Side-chain swaps in a nanobody against a DnaJ domain-containing protein

The target is a DnaJ domain-containing protein from Bacillota, or possibly one domain of it: MNDEEFRRTFGGYQGQQQGYGGYGQGSYANPLNDFKTKYKESCEVLGIPEDTNIYEVKTAYRKMAKKYHPDINKDPGATEMFQKINEAYEFLSEENINRYKQMNKN

The starting nanobody, numbered sequentially along its chain: EVQLLESGGGEVQPGGSLRLSCAASGFTISKALMSWYRQAPGKQREWVSVILLDGYTLYAESVKGRFTISRDNAKNTLYLQMSSLRAEDTAVYYCAKEVLYREGGIVGVRNYWGQGTLVTVKP

Predicted complex (target, then binder):
Amino acid sequence: MNDEEFRRTFGGYQGQQQGYGGYGQGSYANPLNDFKTKYKESCEVLGIPEDTNIYEVKTAYRKMAKKYHPDINKDPGATEMFQKINEAYEFLSEENINRYKQMNKN
Amino acid sequence: EVQLLESGGGEVQPGGSLRLSCAASGFTISKALMSWYRQAPGKQREWVSVILLDGYTLYAESVKGRFTISRDNAKNTLYLQMSSLRAEDTAVYYCAKEVLYREGGIVGVRNYWGQGTLVTVKP
């Protein structure tokens, strides 16, 4: 991405997305709630159920990445969505999916 | 320090093939968004292809069906296999690591670039 694309993408988009989404910067650490919150947010970003599997995660990731890649999608906010999609993919490993399922047993 | 070293460029006849290589160091290529760009003389740099974190590949329409991006994780090397080359493919080809960042509340993409390798398709 060149400097002009960067400025056009971000310079006119400040602040509008921050009040929506509920992403508080936590003032205290609660690792269990932080994990569950990040898991739910990641599933929401990819548009998949919380009861998911690695194949569903990969399928959603590819669809969303194609839609929002900054060289494919020039809309304001596409780069931010692309970042969220990649972060969600990295978080929704098979290990974390299994961990979430175990935490919800009972 | 991220370093990207492209090689494999040269002169080729129309319809010919070349394989470009990009040796990466300072990071693990299989955990990164990796791409190829090209810049023809007097033109702006344009995107050619990307390989996603899960290994899925995307291509610019102008090269779809003719170019293939791939990686060798053991060698930490990215490739661009080019076939059915045309005069309009003449350009300096750049390997890039795409880095997504947040700075001062702004989300952006910053590319780390190699020095490029020249591909010339002769008439």

Nothing here comes from measurement; every structure and every effect on binding is a prediction.

1. Can you tell whether L58Q/V107S, in the binder's CDR2 and CDR3, improves affinity? Result: No, predicted affinity drops sharply. In the starting design, Leu58 rests against target Lys66, and Val107 against target Thr79, Glu80 and Gln83. With both made polar, the binder cannot be placed reliably. Lost hydrophobic contact is a plausible cause, though neither swap can be blamed individually.

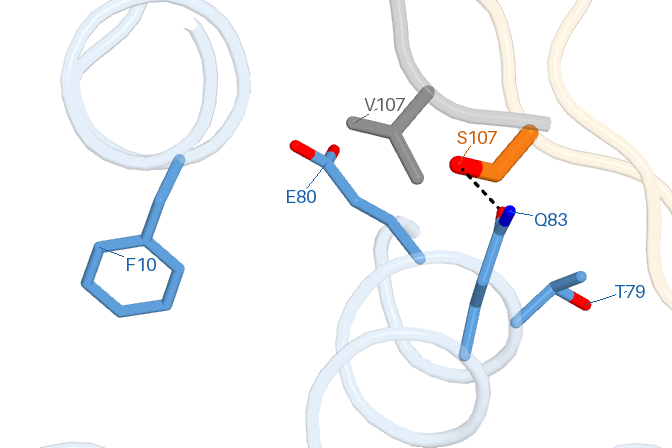
V107S near target Thr79, Glu80 and Gln83, with the old side chain gray, the new one orange and target residues blue. Each close-up shows one of several predicted models, with close polar atoms joined by dashes; the text goes by what most predictions agree on, which may be fewer bonds.

2. What would you expect from D54S, in CDR2 of the starting design? Result: Expect much weaker binding. Asp54 forms a salt bridge with target Arg62 and lies against target Tyr61 and Tyr89. Serine is shorter and uncharged, and no dependable binding arrangement emerges, suggesting that the charge pair helps anchor this loop.

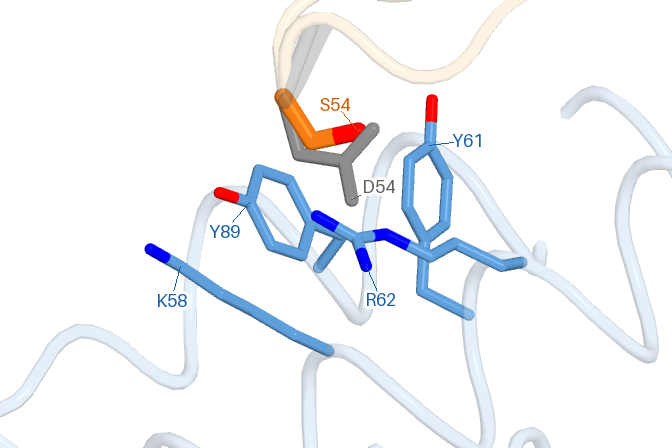
D54S laid onto the earlier pose, beside target Tyr61, Arg62 and Tyr89.

3. If we make V109K in CDR3, do we lose affinity? Result: No, we are predicted to gain it. Val109 only grazes target Pro70 and Thr79. The longer lysine lies against Pro70 and forms a salt bridge with target Asp71, so its reach and charge both seem to suit this target loop. This becomes the best design so far.

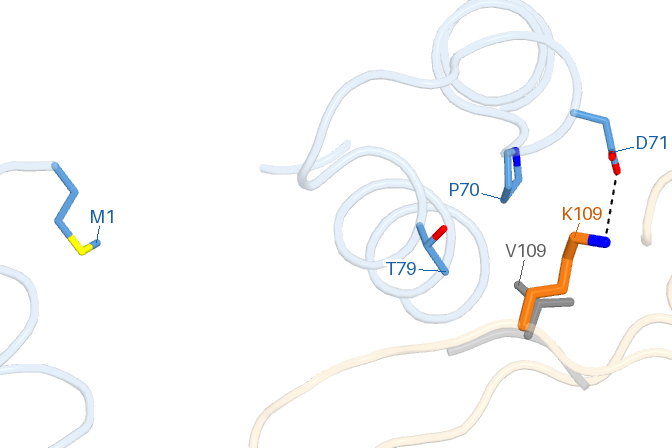
V109K with target Pro70, Asp71 and Thr79.

4. Does adding Y101S/V107T, both in CDR3, favour binding or disfavour it? Result: It disfavours predicted binding. Binder position 101 brushes target Gln83 either way, but Thr107 loses valine's hold on target Thr79, Glu80 and Gln83. The binder shifts, losing Tyr37's packing against target Asp71 and Glu98's hydrogen bond to target His69. A hydroxyl may be a poor substitute for valine's methyl, although the pair does not isolate that effect.

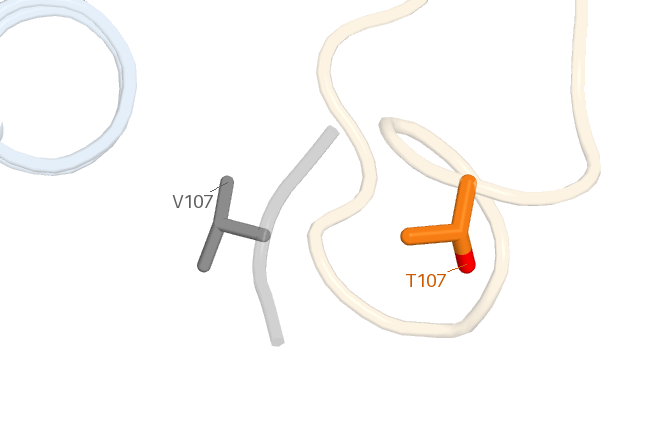
V107T, with the old binder laid onto the new pose and no target residue close enough to draw.

5. Does L33V, in CDR1, leave binding unchanged? Result: No, predicted binding goes down. Leu33 sits against target Phe82, whereas the shorter valine only skims target Tyr61 and Asn86. Binder Leu52 picks up contact with Phe82, and Leu58 with target Ile72, but these apparently do not make up for the lost reach.

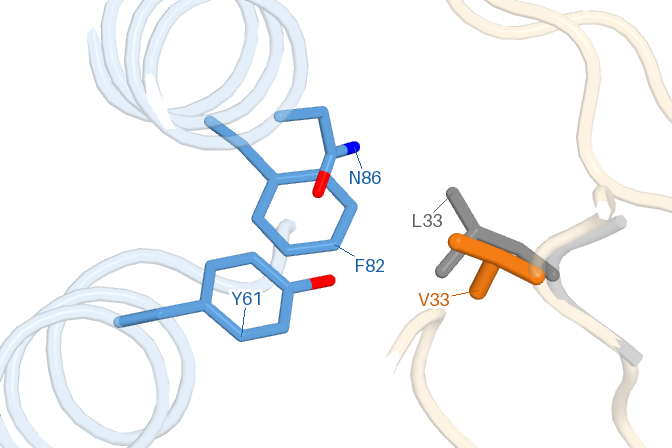
L33V with target Tyr61, Phe82 and Asn86.

6. Could you say whether D54Y, in CDR2, improves affinity? Result: No, predicted affinity drops steeply. Tyrosine cannot reproduce aspartate's salt bridge to target Arg62, and the binder's placement becomes uncertain. The ring may crowd target Tyr61 and Tyr89, but since small serine also fares badly, the missing charge is the simpler explanation.

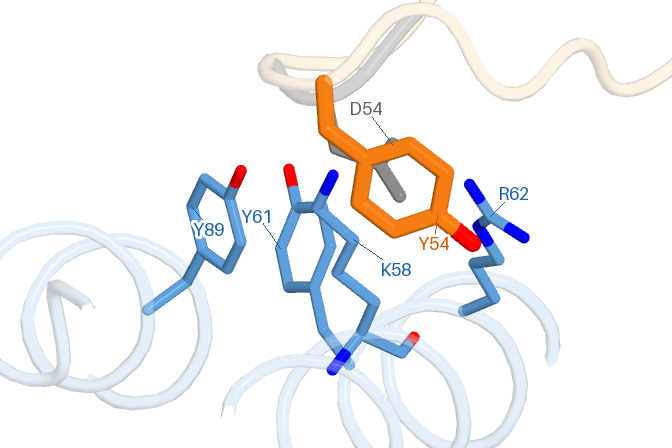
D54Y laid onto the earlier pose, beside target Tyr61, Arg62 and Tyr89.

7. What would you expect if L58H were applied to CDR2? Result: Expect far weaker binding. Histidine keeps leucine's contact with target Lys66 and adds a hydrogen bond to the backbone of target Arg62, while the binder shifts. The contacts alone do not explain the loss; perhaps a polar ring fits here less well than an aliphatic chain.

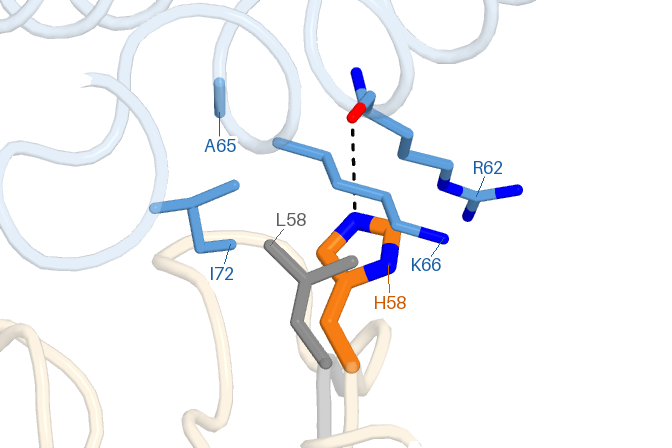
L58H with target Arg62, Ala65, Lys66 and Ile72.

8. If we make Y101Q in CDR3, do we lose affinity? Result: No, computed affinity rises. Tyr101 has only a glancing contact with target Gln83, and Gln101 has no lasting contact, so the interface offers no clear reason. Glutamine may simply suit the loop better. The best design so far now carries Y101Q/V109K.

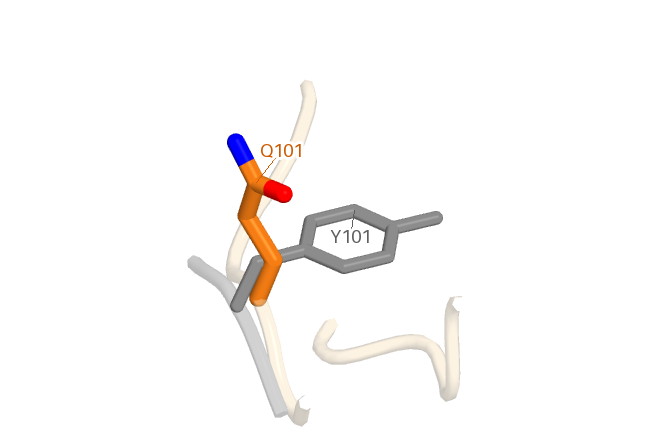
Y101Q, with no target residue close enough to draw.

9. Does E98P, in CDR3, favour binding or disfavour it? Result: It is predicted to disfavour it. Glu98 hydrogen-bonds to target His69, while proline makes no steady contact. Binder Leu100 also loses its packing against target Phe82 and Gln83, and Lys109 against target Pro70. Proline restricts the backbone, which may spread the disturbance along the loop.

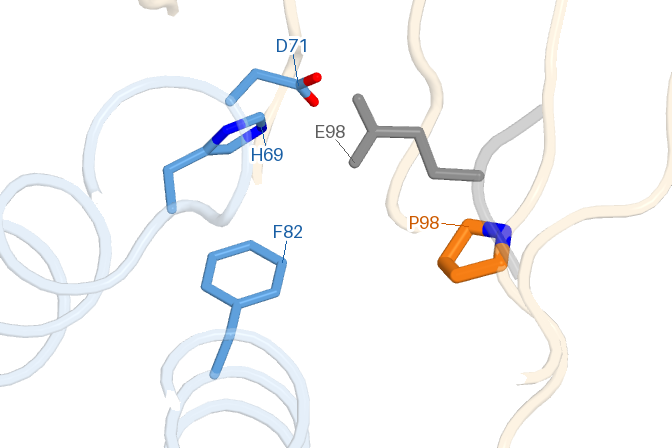
E98P with target His69, Asp71 and Phe82.

10. Does E98R, at the same position, leave binding unchanged? Result: No, modelled binding goes far down. Glu98 sits near the like charge of target Asp71, yet arginine forms no salt bridge there, settling against target Phe82 and giving up the bond to target His69. The binder shifts: Leu100 loses its packing against target Phe82 and Gln83, and binder Arg102 changes salt-bridge partner from target Glu80 to Glu90. Keeping the His69 bond seems to matter more than relieving the repulsion.

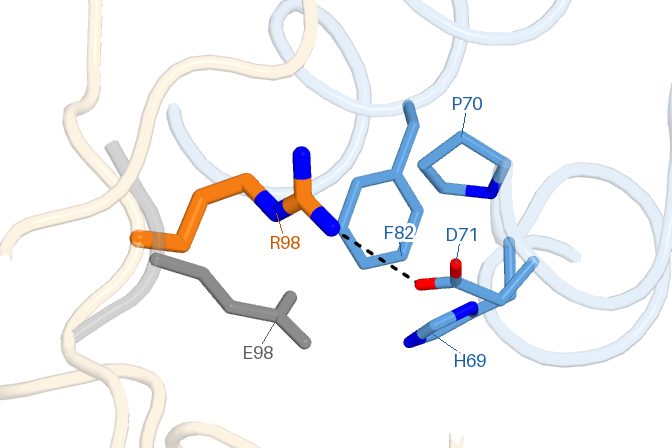
E98R near target His69, Asp71 and Phe82, with the old binder laid onto the new pose.

11. Can you tell whether L53I/E98T, in CDR2 and CDR3, improves affinity? Result: No, predicted affinity drops a long way. Ile53 still meets target Asn86 and Tyr89, but loses leucine's contacts with target Tyr61 and Glu90, including a backbone hydrogen bond to Tyr61. The short Thr98 loses the bond to target His69. Either swap, or both, could be responsible.

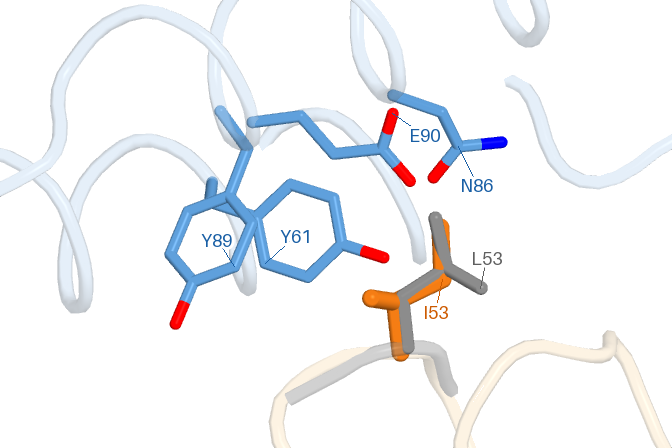
L53I near target Tyr61, Asn86, Tyr89 and Glu90, with the old binder laid onto the new pose.

12. What would you expect from L52Y/L53I, at neighbouring CDR2 positions? Result: Expect much weaker binding. Leu52 normally nestles against target Tyr61 and Ala65, with Leu53 also touching Tyr61. After the swaps, no trustworthy complex is found. Tyrosine's bulk or isoleucine's branching near the backbone may spoil the fit against the target helices.

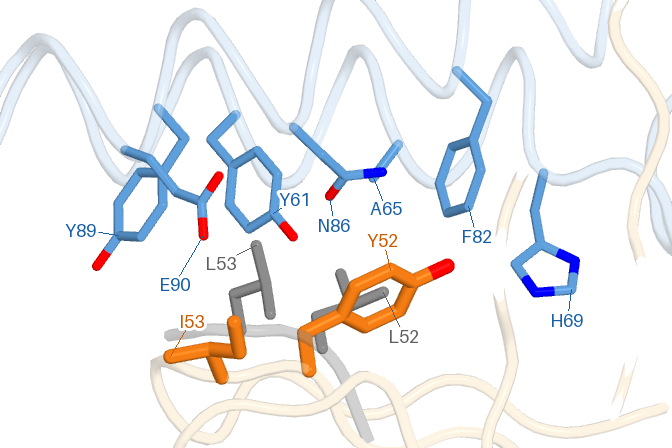
L52Y/L53I laid onto the earlier pose, with target residues including Tyr61, Ala65, Asn86 and Tyr89.

13. If we make K109A in CDR3, do we lose affinity? Result: Yes, predicted affinity falls heavily. Alanine gives up the contact with target Pro70 and the salt bridge to target Asp71, leaving a faint touch on target Thr79. As with valine, a short, uncharged side chain seems unable to engage this loop, so Lys109 stays.

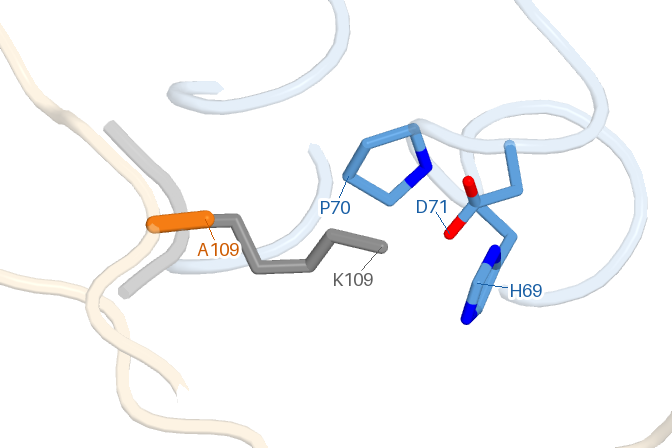
K109A with target His69, Pro70 and Asp71.

14. Does Y56F/L58I, in CDR2, favour binding or disfavour it? Result: Neither, it seems, as predicted binding is about the same. Phe56 leans on target Arg62 as tyrosine does, and Ile58 keeps leucine's contact with target Lys66. An aromatic ring and an aliphatic chain appear sufficient, without the tyrosine hydroxyl. The swaps are not carried forward.

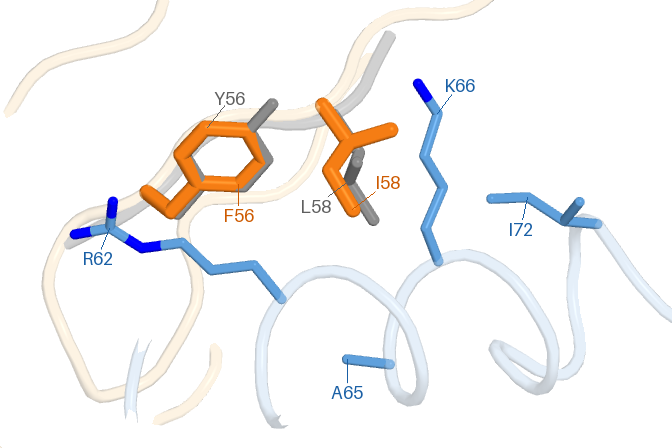
Y56F/L58I with target Arg62, Ala65, Lys66 and Ile72.

15. Does T57A/G108K, in CDR2 and CDR3, leave binding unchanged? Result: No, predicted binding goes up. Binder position 57 has no lasting target contact before or after, and position 108 only grazes target Thr79 as either glycine or lysine. The contacts leave the gain unexplained, and neither swap can take sole credit. Both join the best design so far.

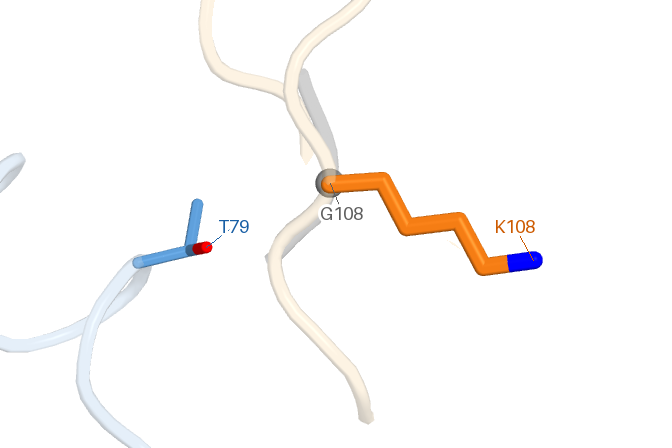
G108K beside target Thr79.

16. Could you say whether L52W/D54N, in CDR2, improves affinity? Result: No, computed affinity drops sharply, and the binder finds no reliable position. Tryptophan brings a large ring where Leu52 meets target Tyr61 and Ala65, while asparagine keeps aspartate's shape without the charge that pairs with target Arg62. Crowding and lost charge both fit the earlier designs, but cannot be separated here.

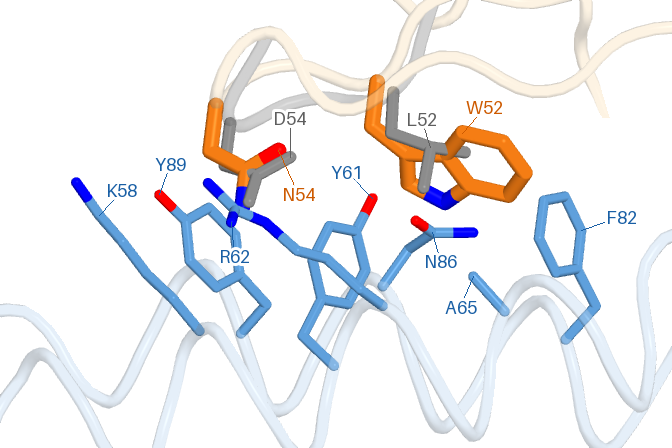
L52W/D54N laid onto the earlier pose, with target residues including Tyr61, Arg62, Ala65 and Tyr89.

The best design overall carries T57A/Y101Q/G108K/V109K. It is predicted to bind far better than the start, with a confidently modelled interface.

Its sequence: EVQLLESGGGEVQPGGSLRLSCAASGFTISKALMSWYRQAPGKQREWVSVILLDGYALYAESVKGRFTISRDNAKNTLYLQMSSLRAEDTAVYYCAKEVLQREGGIVKKRNYWGQGTLVTVKP

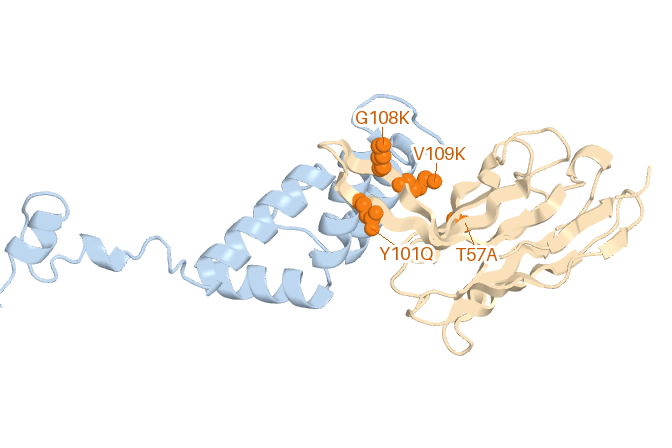
The final complex, with the target pale blue, the binder pale orange and side chains that differ from the start as orange spheres.

Against the target's helices, the predictions favour hydrophobic side chains around a charge pair, binder Asp54 with target Arg62. They favour leucine at binder position 33 for target Phe82, and support keeping Leu52 and Leu53 around target Tyr61, though these two are changed only in double swaps. An aromatic ring at 56 and an aliphatic chain at 58 suit target Arg62 and Lys66. In CDR3, Leu100 and Val107 cover the target helix from Thr79 to Gln83, and Arg102 pairs with target Glu80.

At the target loop from His69 to Ile72, the predictions favour binder Glu98 for its hydrogen bond to His69, and a long, positive Lys109 for Pro70 and Asp71. Framework Tyr37 and Trp47 also meet this loop, but are never varied. Binder Gln101 and the Ala57/Lys108 pair are favoured for reasons the contacts do not reveal.

In the binder, the predictions argue against neutralising Asp54, shortening Leu33 or Lys109, replacing Glu98, or putting histidine at 58. Less certainly, they also discourage large rings at 52, isoleucine at 53 and polar side chains at 107.